Our target is a peptide ABC transporter substrate-binding protein from Cyanobacteriota.

Target sequence: MAKDCLIEPLNDTQPDSDPTDDRENREPVRIMVVGSRQGITTVVNWLVRLGFAQMADWSDLQRAPNTGQWMRVLTKWLHKN

Starting antibody Fv, with heavy (HC) and light (LC) chains each numbered sequentially: VH: DVQLQESGPSLVKPSQTLSLTCSVTGDSVTSGLLSWIRKFPGNRLEYMGYVDGDGLTAYNPSLKSRISITRDTSKNQYYLDLNSVTTEDTATYYCANMEEFYWGQGTLVTVSA VL: DIVLTQSPATLSVTPGNSVSLSCRASQSVNKNLHWYQQKSHESPRLLIKYATTLASGIPSRFSGSGSGTDFTLSINSVETEDFGMYFCQQDYTEKFTFGGGTKLEIK

In silico complex, binder last:
């Protein structure tokens, strides 16, 4: 998950979008695994073993919306076409 | 009625491991967030971490390299081990179930040469 | 980590008056915010769970409000047994945190 603030260039109107600019060429997709703590751990471990993500890429356990369940969140930064 | 009781040494020397036991009576330690919390001189509370009924743990990042929380379901107990203590670890230590909101009475541990 | 900031650090009040204690979270914790009282030589005592729900056995002069980042504990007509420390605590993430506390003392 990106924690840093991005600073846009000042005073440069950017009339064209540069498709090779990494900041403009990527979009975040969030994947949420929602359930019990043990169920989430099982699914997350599976996805890590399959090489989909590393364990450190997942958020800590947190409450899901509408309390009563937990979730972990993974953000994948995907290249735009 | 559920009761939690801390036990262990009241005095530990620097560089040693602080080991405490939480004994639970009146119910089973099969669910909930079986936690350790400490209160420093000056009334600051610090959440140390938990183990749950399935053995999953989470630890305060400031303690991550020194802390271990484990359980023994057959004895209905769970444990705190805090390695390499210093005088800054002097505190009153509480065990608590932070999902059901039961607290132990607390035990003062002094770290002193 | 989610930082909980309590204010004021110390609140002096004459018994019979009402007070409000503030807890602000560094990010939203929804309603996963609890309030405790701790008197000298005692364990923390749960007052309010999930921001607004009065815990069993707690007098109705205590109430809680808020969600997200701003939370308030209110005590109507403070009694002499209410003096002591008050803490907020979040369990929104598995790495729970406590606020720094508000000391309620007699004026």
């Amino acid at each position: 998950m990106a924690k840093d603030c991005l600073i846009e260039p000042l005073n440069d109107t950017q009339p064209d979008s540069d498709p090779t600019d990494d900041r403009e060429n990527r979009e975040p997709v969030r994947i949420m695994v929602v359930g019990s703590r043990q169920g989430i751990t099982t699914v997350v471990n599976w996805l890590v073993r399959l090489g989909f993500a590393q364990m450190a890429d997942w958020s800590d356990l947190q409450r899901a919306p509408n309390t009563g369940q937990w979730m972990r969140v993974l953000t994948k930064w995907l290249h735009k076409n | 009625d559920v009761q939690l009781q801390e036990s262990g040494p009241s005095l530990v020397k620097p560089s040693q491991t602080l080991s405490l036991t939480c004994s639970v009576t009146g119910d089973s330690v099969t669910s909930g967030l079986l936690s350790w919390i400490r209160k420093f001189p000056g009334n600051r509370l610090e959440y140390m971490g938990y183990v749950d009924g399935d053995g999953l743990t989470a630890y305060n990042p400031s303690l991550k390299s020194r802390i271990s929380i484990t359980r023994d379901t057959s004895k209905n107990q769970y444990y705190l081990d805090l390695n390499s203590v210093t005088t800054e670890d002097t505190a009153t230590y509480y065990c608590a179930n932070m999902e059901e909101f039961y607290w132990g009475q607390g035990t003062l541990v002094t770290v002193s040469a | 980590d989610i930082v909980l900031t309590q204010s004021p650090a110390t609140l002096s009040v004459t018994p019979g008056n009402s007070v409000s204690l503030s807890c602000r979270a560094s990010q939203s914790v929804n309603k996963n915010l609890h309030w405790y009282q701790q008197k000298s030589h005692e364990s923390p005592r749960l007052l309010i769970k999930y921001a607004t729900t009065l815990a069993s056995g707690i007098p109705s002069r205590f109430s809680g409000s808020g969600s997200g980042t701003d939370f308030t504990l209110s005590i109507n007509s403070v009694e002499t047994e209410d003096f002591g420390m008050y803490f907020c605590q979040q369990d929104y993430t598995e790495k729970f945190t406590f606020g720094g506390g508000t000391k309620l003392e007699i004026k």

Nothing here is measured: every structure and every outcome is a computed prediction.

## Design 1: LC Y92D

We begin in CDR-L3, where LC Tyr92 rests against target Gln62 and Arg63 and makes a backbone hydrogen bond with Arg63. With Y92D introduced, predicted affinity falls. The aspartate keeps that bond and pairs with target Lys3, but the new salt bridge apparently cannot replace the ring's packing. The starting design remains the current lead.

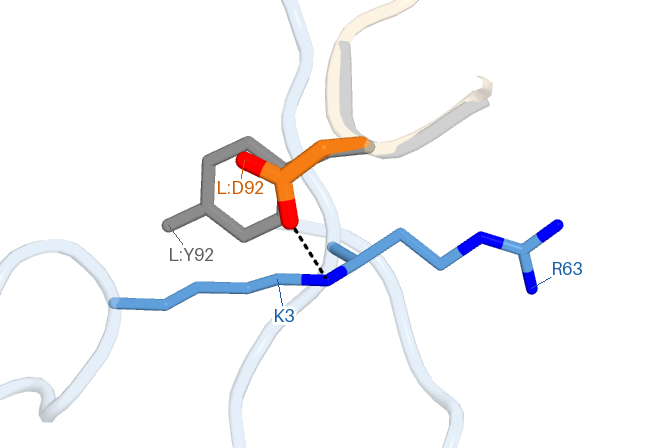
LC Y92D (old side chain gray, new orange) with target Lys3 and Arg63 (blue), the old binder overlaid on the new pose. These views use one predicted model apiece and draw its polar contacts as dashes; a bond that most other predictions lack is treated as absent in the text.

## Design 2: HC D52W + LC D91Q

Both aspartates form salt bridges, HC Asp52 with target Arg37 and LC Asp91 with target Arg63. When D52W + D91Q is modeled, the complex is strongly destabilized. No reliable pose emerges. Taking a countercharge from both arginines at once is the likely cause, though we cannot divide the blame.

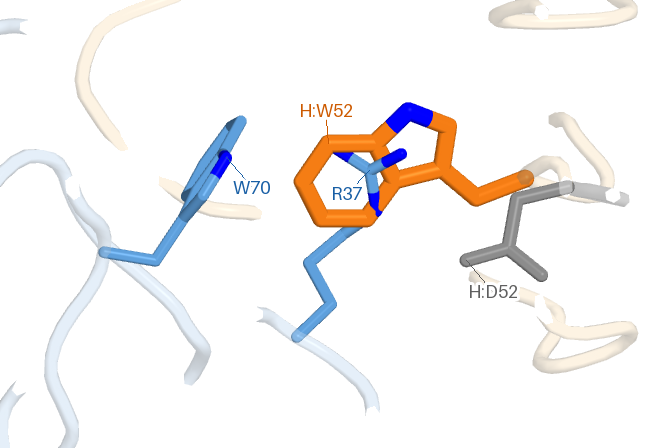
HC D52W with target Arg37 and Trp70, the variant overlaid on the earlier pose.

## Design 3: HC E99N + LC N32A

HC Glu99, in CDR-H3, offers target Arg37 another salt bridge, while LC Asn32, in CDR-L1, lies against target Arg63. Carrying E99N + N32A, the binder is predicted to interact far more weakly than the current lead. Its placement becomes uncertain, perhaps because one arginine loses a charge partner while the other loses packing.

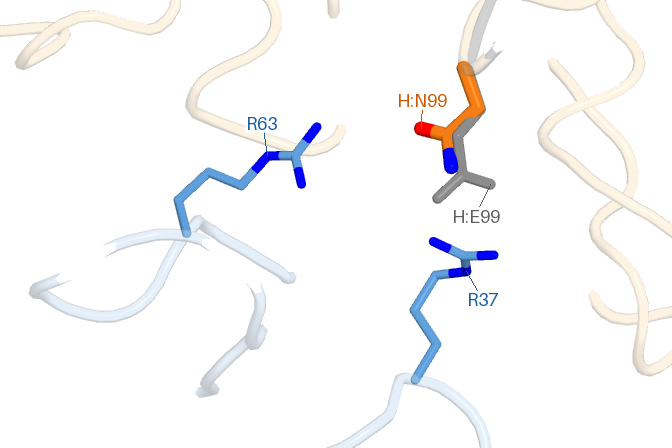
HC E99N with target Arg37 and Arg63, the variant overlaid on the earlier pose.

## Design 4: HC L56R + LC D91Y

HC Leu56, in CDR-H2, touches target Arg37 and Thr41, and LC Asp91 holds target Arg63. The prediction for L56R + D91Y is a much poorer binder. Again there is no trustworthy pose. A positive charge beside Arg37 could repel it, and tyrosine cannot supply the salt bridge to Arg63.

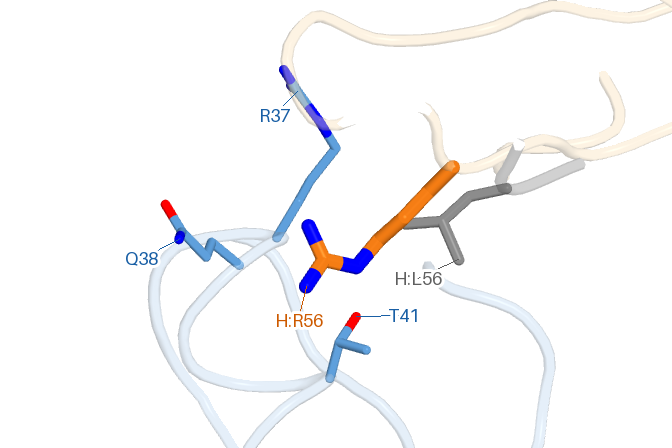
HC L56R with target Arg37, Gln38 and Thr41.

## Design 5: HC L34W + HC G53S

Neither HC Leu34 nor HC Gly53 makes lasting contact with the target. With L34W + G53S introduced, computed affinity drops. The replacements make none either, so the effect is probably indirect. Target Arg37 gains some partners but loses HC Leu33, and the contacts of HC Leu56 with target Thr41 and LC Asn32 with target Arg63 disappear.

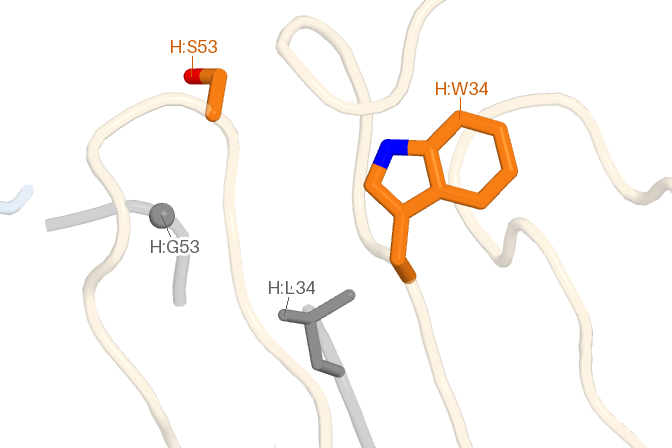
HC L34W + G53S, with no target residue near enough to draw.

## Design 6: LC Y92M

Back to LC Tyr92, the ring against target Gln62 and Arg63. When Y92M is modeled, the stability of the complex is essentially unaffected. Methionine keeps the backbone bond and packs against target Arg63 and Leu6. A sizable nonpolar side chain seems to serve where a short acid does not. The current lead stays.

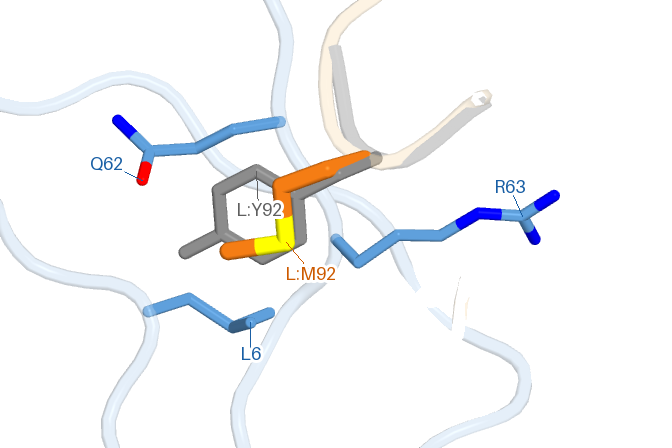
LC Y92M with target Leu6, Gln62 and Arg63, the old binder overlaid on the new pose.

## Design 7: LC N32F + LC Y92F

LC Asn32 and LC Tyr92 both touch target Arg63. Carrying N32F + Y92F, the binder forms a stronger predicted interaction than the current lead. Both phenylalanines pack on Arg63, LC Phe32 also reaches target Gly68, and the backbone bond survives. Aromatic faces suit arginine's flat, charged group, which may explain the pair's gain. This becomes the current lead.

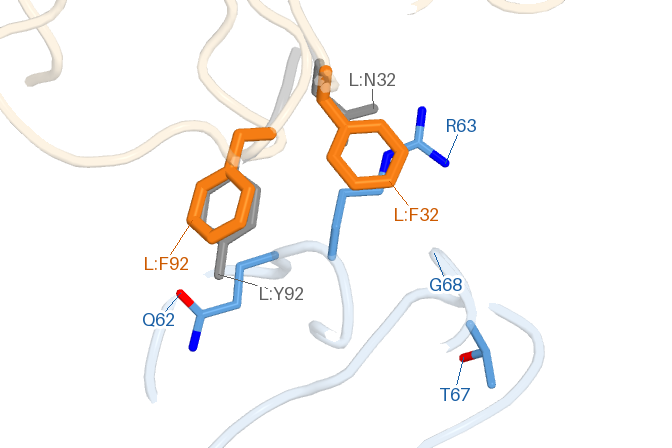
LC N32F + Y92F with target Gln62, Arg63, Thr67 and Gly68.

## Design 8: HC Y50D + LC K95P

HC Tyr50, in CDR-H2, only grazes target Arg37 and Leu61, while LC Lys95 forms a salt bridge with target Asp60. Y50D + K95P likely makes a far poorer binder. HC Asp50 does pair with Arg37, but the pose shifts, HC Glu99 loses that arginine, and LC Pro95 lets go of Asp60. The new salt bridge apparently cannot cover those losses.

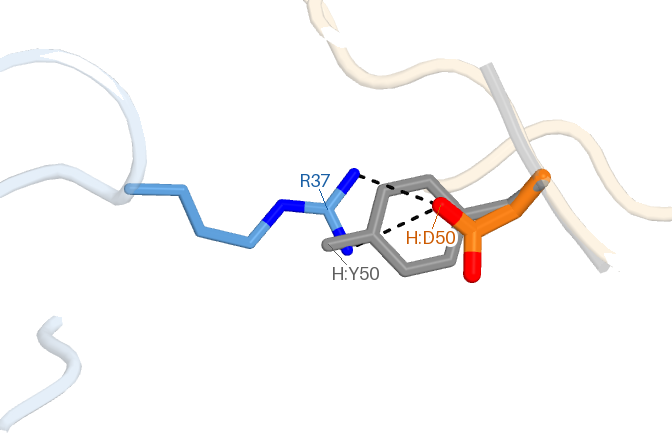
HC Y50D with target Arg37, the old binder overlaid on the new pose.

## Design 9: HC D54M + LC F32V

HC Asp54 sits against target Gln38, and LC Phe32 against target Arg63 and Gly68. With D54M + F32V introduced, predicted affinity falls sharply. In a shifted pose, methionine still meets Gln38, and valine meets target Arg63 and Thr67. These contacts hardly explain so large a drop, although losing the ring or the negative charge could contribute.

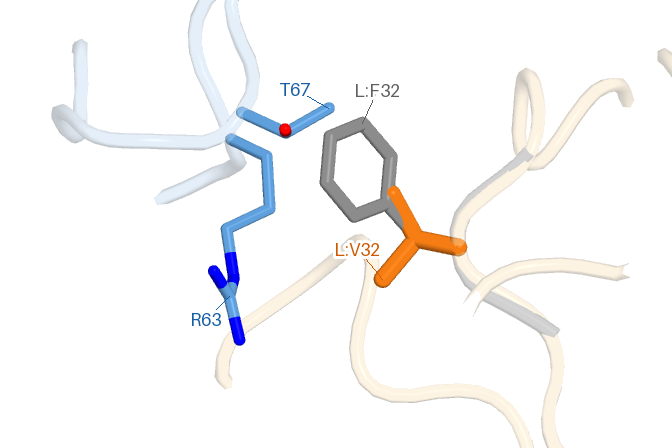
LC F32V with target Arg63 and Thr67, the old binder overlaid on the new pose.

## Design 10: HC Y50F

Now we take HC Tyr50 alone, with its glancing contact to target Arg37 and Leu61. When Y50F is modeled, the complex is stabilized. The pose shifts: the ring packs on Arg37, HC Thr57 hydrogen-bonds to that arginine through backbone, and LC Asn30 reaches target Pro65. Some contacts go, including HC Glu99's salt bridge. Removing the hydroxyl probably lets the ring settle against Arg37. This is now the current lead.

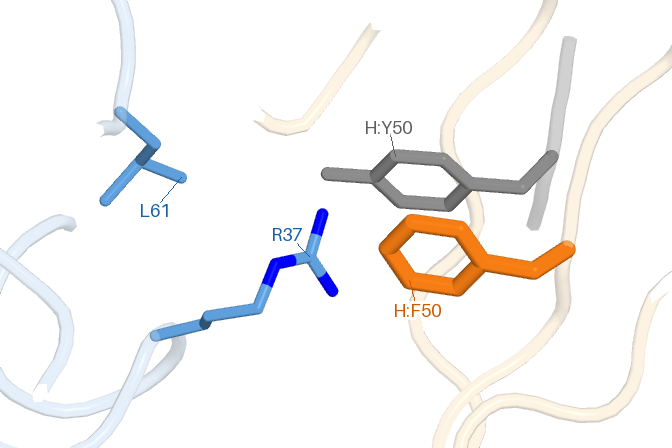
HC Y50F with target Arg37 and Leu61.

## Design 11: HC T57V + LC E94N

HC Thr57 has that backbone bond to target Arg37. LC Glu94 here forms a salt bridge with Arg37, touches target Leu61 and Trp70, and bonds to Leu61 backbone to backbone. Carrying T57V + E94N, the binder is expected to bind much more weakly than the current lead. The Leu61 contacts persist, but both links to Arg37 vanish, a plausible cause, along with the Trp70 contact.

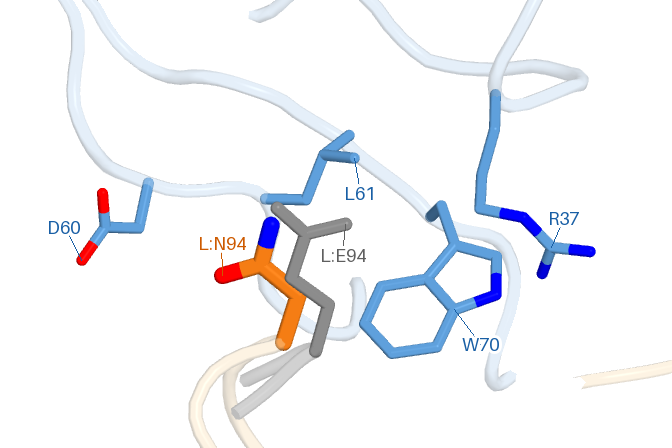
LC E94N with target Arg37, Asp60, Leu61 and Trp70.

## Design 12: HC F50L + LC F92Y

HC Phe50 lies against target Arg37, and LC Phe92 against target Gln62 and Arg63. F50L + F92Y is likely on par with the current lead. Leucine scarcely reaches Arg37, but HC Asp52 packs there, and the restored tyrosine hydrogen-bonds to Gln62. Gains and losses may cancel. We keep both phenylalanines.

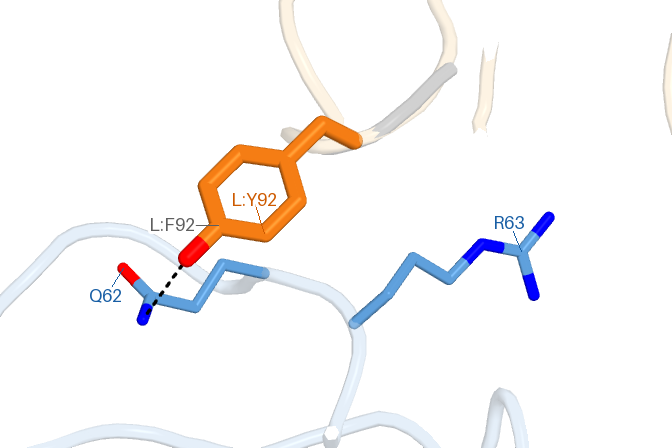
LC F92Y with target Gln62 and Arg63.

## Design 13: HC L33I + LC T93W

HC Leu33 now just brushes target Arg63 and Trp70, as LC Thr93 does target Leu61, Gln62 and Trp70. With L33I + T93W introduced, modeled affinity declines. Isoleucine changes little locally, and tryptophan packs on Gln62. However, the pose moves and CDR-L1 loses target Ala64, Pro65 and Gly68, so the added bulk may displace more than it contributes.

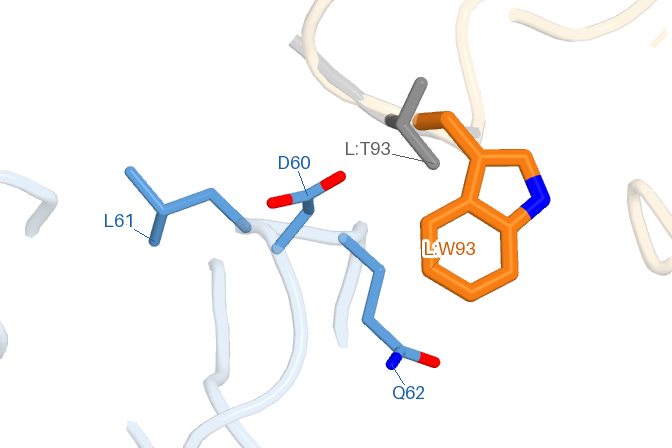
LC T93W with target Asp60, Leu61 and Gln62.

## Design 14: LC F92L + LC F96L

LC Phe92 covers target Gln62 and Arg63, while LC Phe96 leans on target Trp70. When F92L + F96L is modeled, the complex is destabilized. The leucines give up the packing on Arg63 and Trp70. Neighboring hydrogen bonds and LC Lys95's salt bridge also go, suggesting that one or both rings help seat CDR-L3.

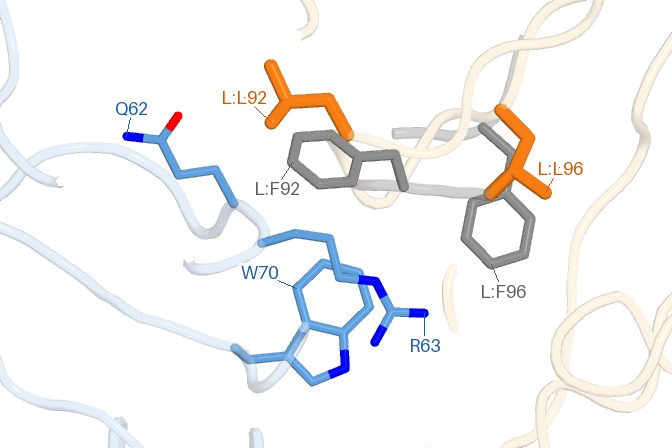
LC F92L + F96L with target Gln62, Arg63 and Trp70.

## Design 15: HC F50W + LC N30L

HC Phe50 contacts target Arg37, and LC Asn30 contacts target Pro65. Carrying F50W + N30L, the binder forms a stronger computed interaction than the current lead. Both positions keep their partners. As the pose shifts, HC Leu33 and HC Asp52 pack on Arg37, though HC Thr57's bond is lost. A broader ring against arginine and a nonpolar side chain against proline could each help. We keep both mutations.

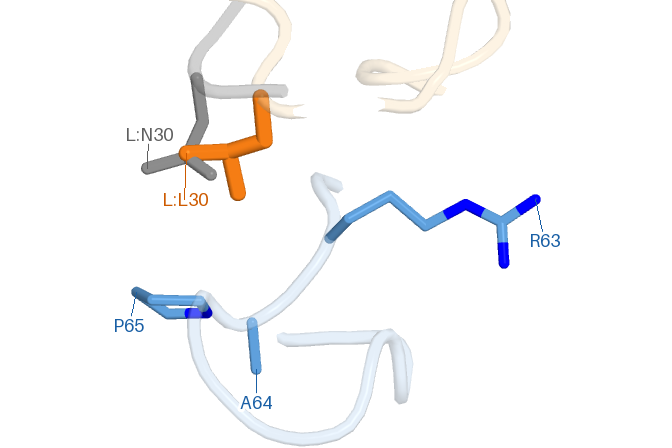
LC N30L with target Arg63, Ala64 and Pro65.

## What this target wants

The best design overall is design 15, carrying HC Y50W + LC N30L + LC N32F + LC Y92F, and it is predicted to bind far better than the start.

Final sequence: VH: DVQLQESGPSLVKPSQTLSLTCSVTGDSVTSGLLSWIRKFPGNRLEYMGWVDGDGLTAYNPSLKSRISITRDTSKNQYYLDLNSVTTEDTATYYCANMEEFYWGQGTLVTVSA VL: DIVLTQSPATLSVTPGNSVSLSCRASQSVLKFLHWYQQKSHESPRLLIKYATTLASGIPSRFSGSGSGTDFTLSINSVETEDFGMYFCQQDFTEKFTFGGGTKLEIK

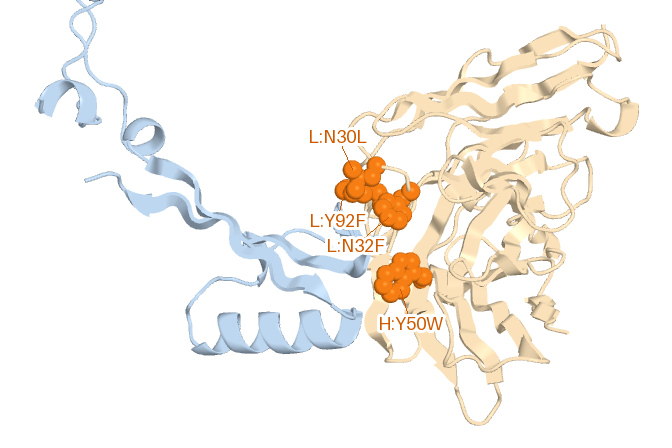
The final complex, with the target pale blue, the binder pale orange and the mutated side chains as orange spheres.

The predictions favor surrounding two target arginines with acids and nonpolar surfaces. For Arg37, that means salt bridges from HC Asp52 and HC Glu99, with packing from HC Leu33, HC Leu56 and preferably tryptophan at HC 50. For Arg63, it means LC Asp91, a ring at LC 32, and phenylalanine or tyrosine at LC 92, where methionine is also tolerated.

Around these anchors, the models favor LC Leu30 against target Pro65, HC Asp54 against target Gln38, LC Glu94 bonded to the backbone of target Leu61, and LC Lys95 paired with target Asp60.

They argue against an acid at LC 92 and, less specifically because these mutations come in pairs, against stripping the interface's charges, placing arginine at HC 56, shrinking the LC rings, or putting tryptophan at HC 34 or LC 93. Above all, they favor preserving the network around both arginines over gaining any single new contact.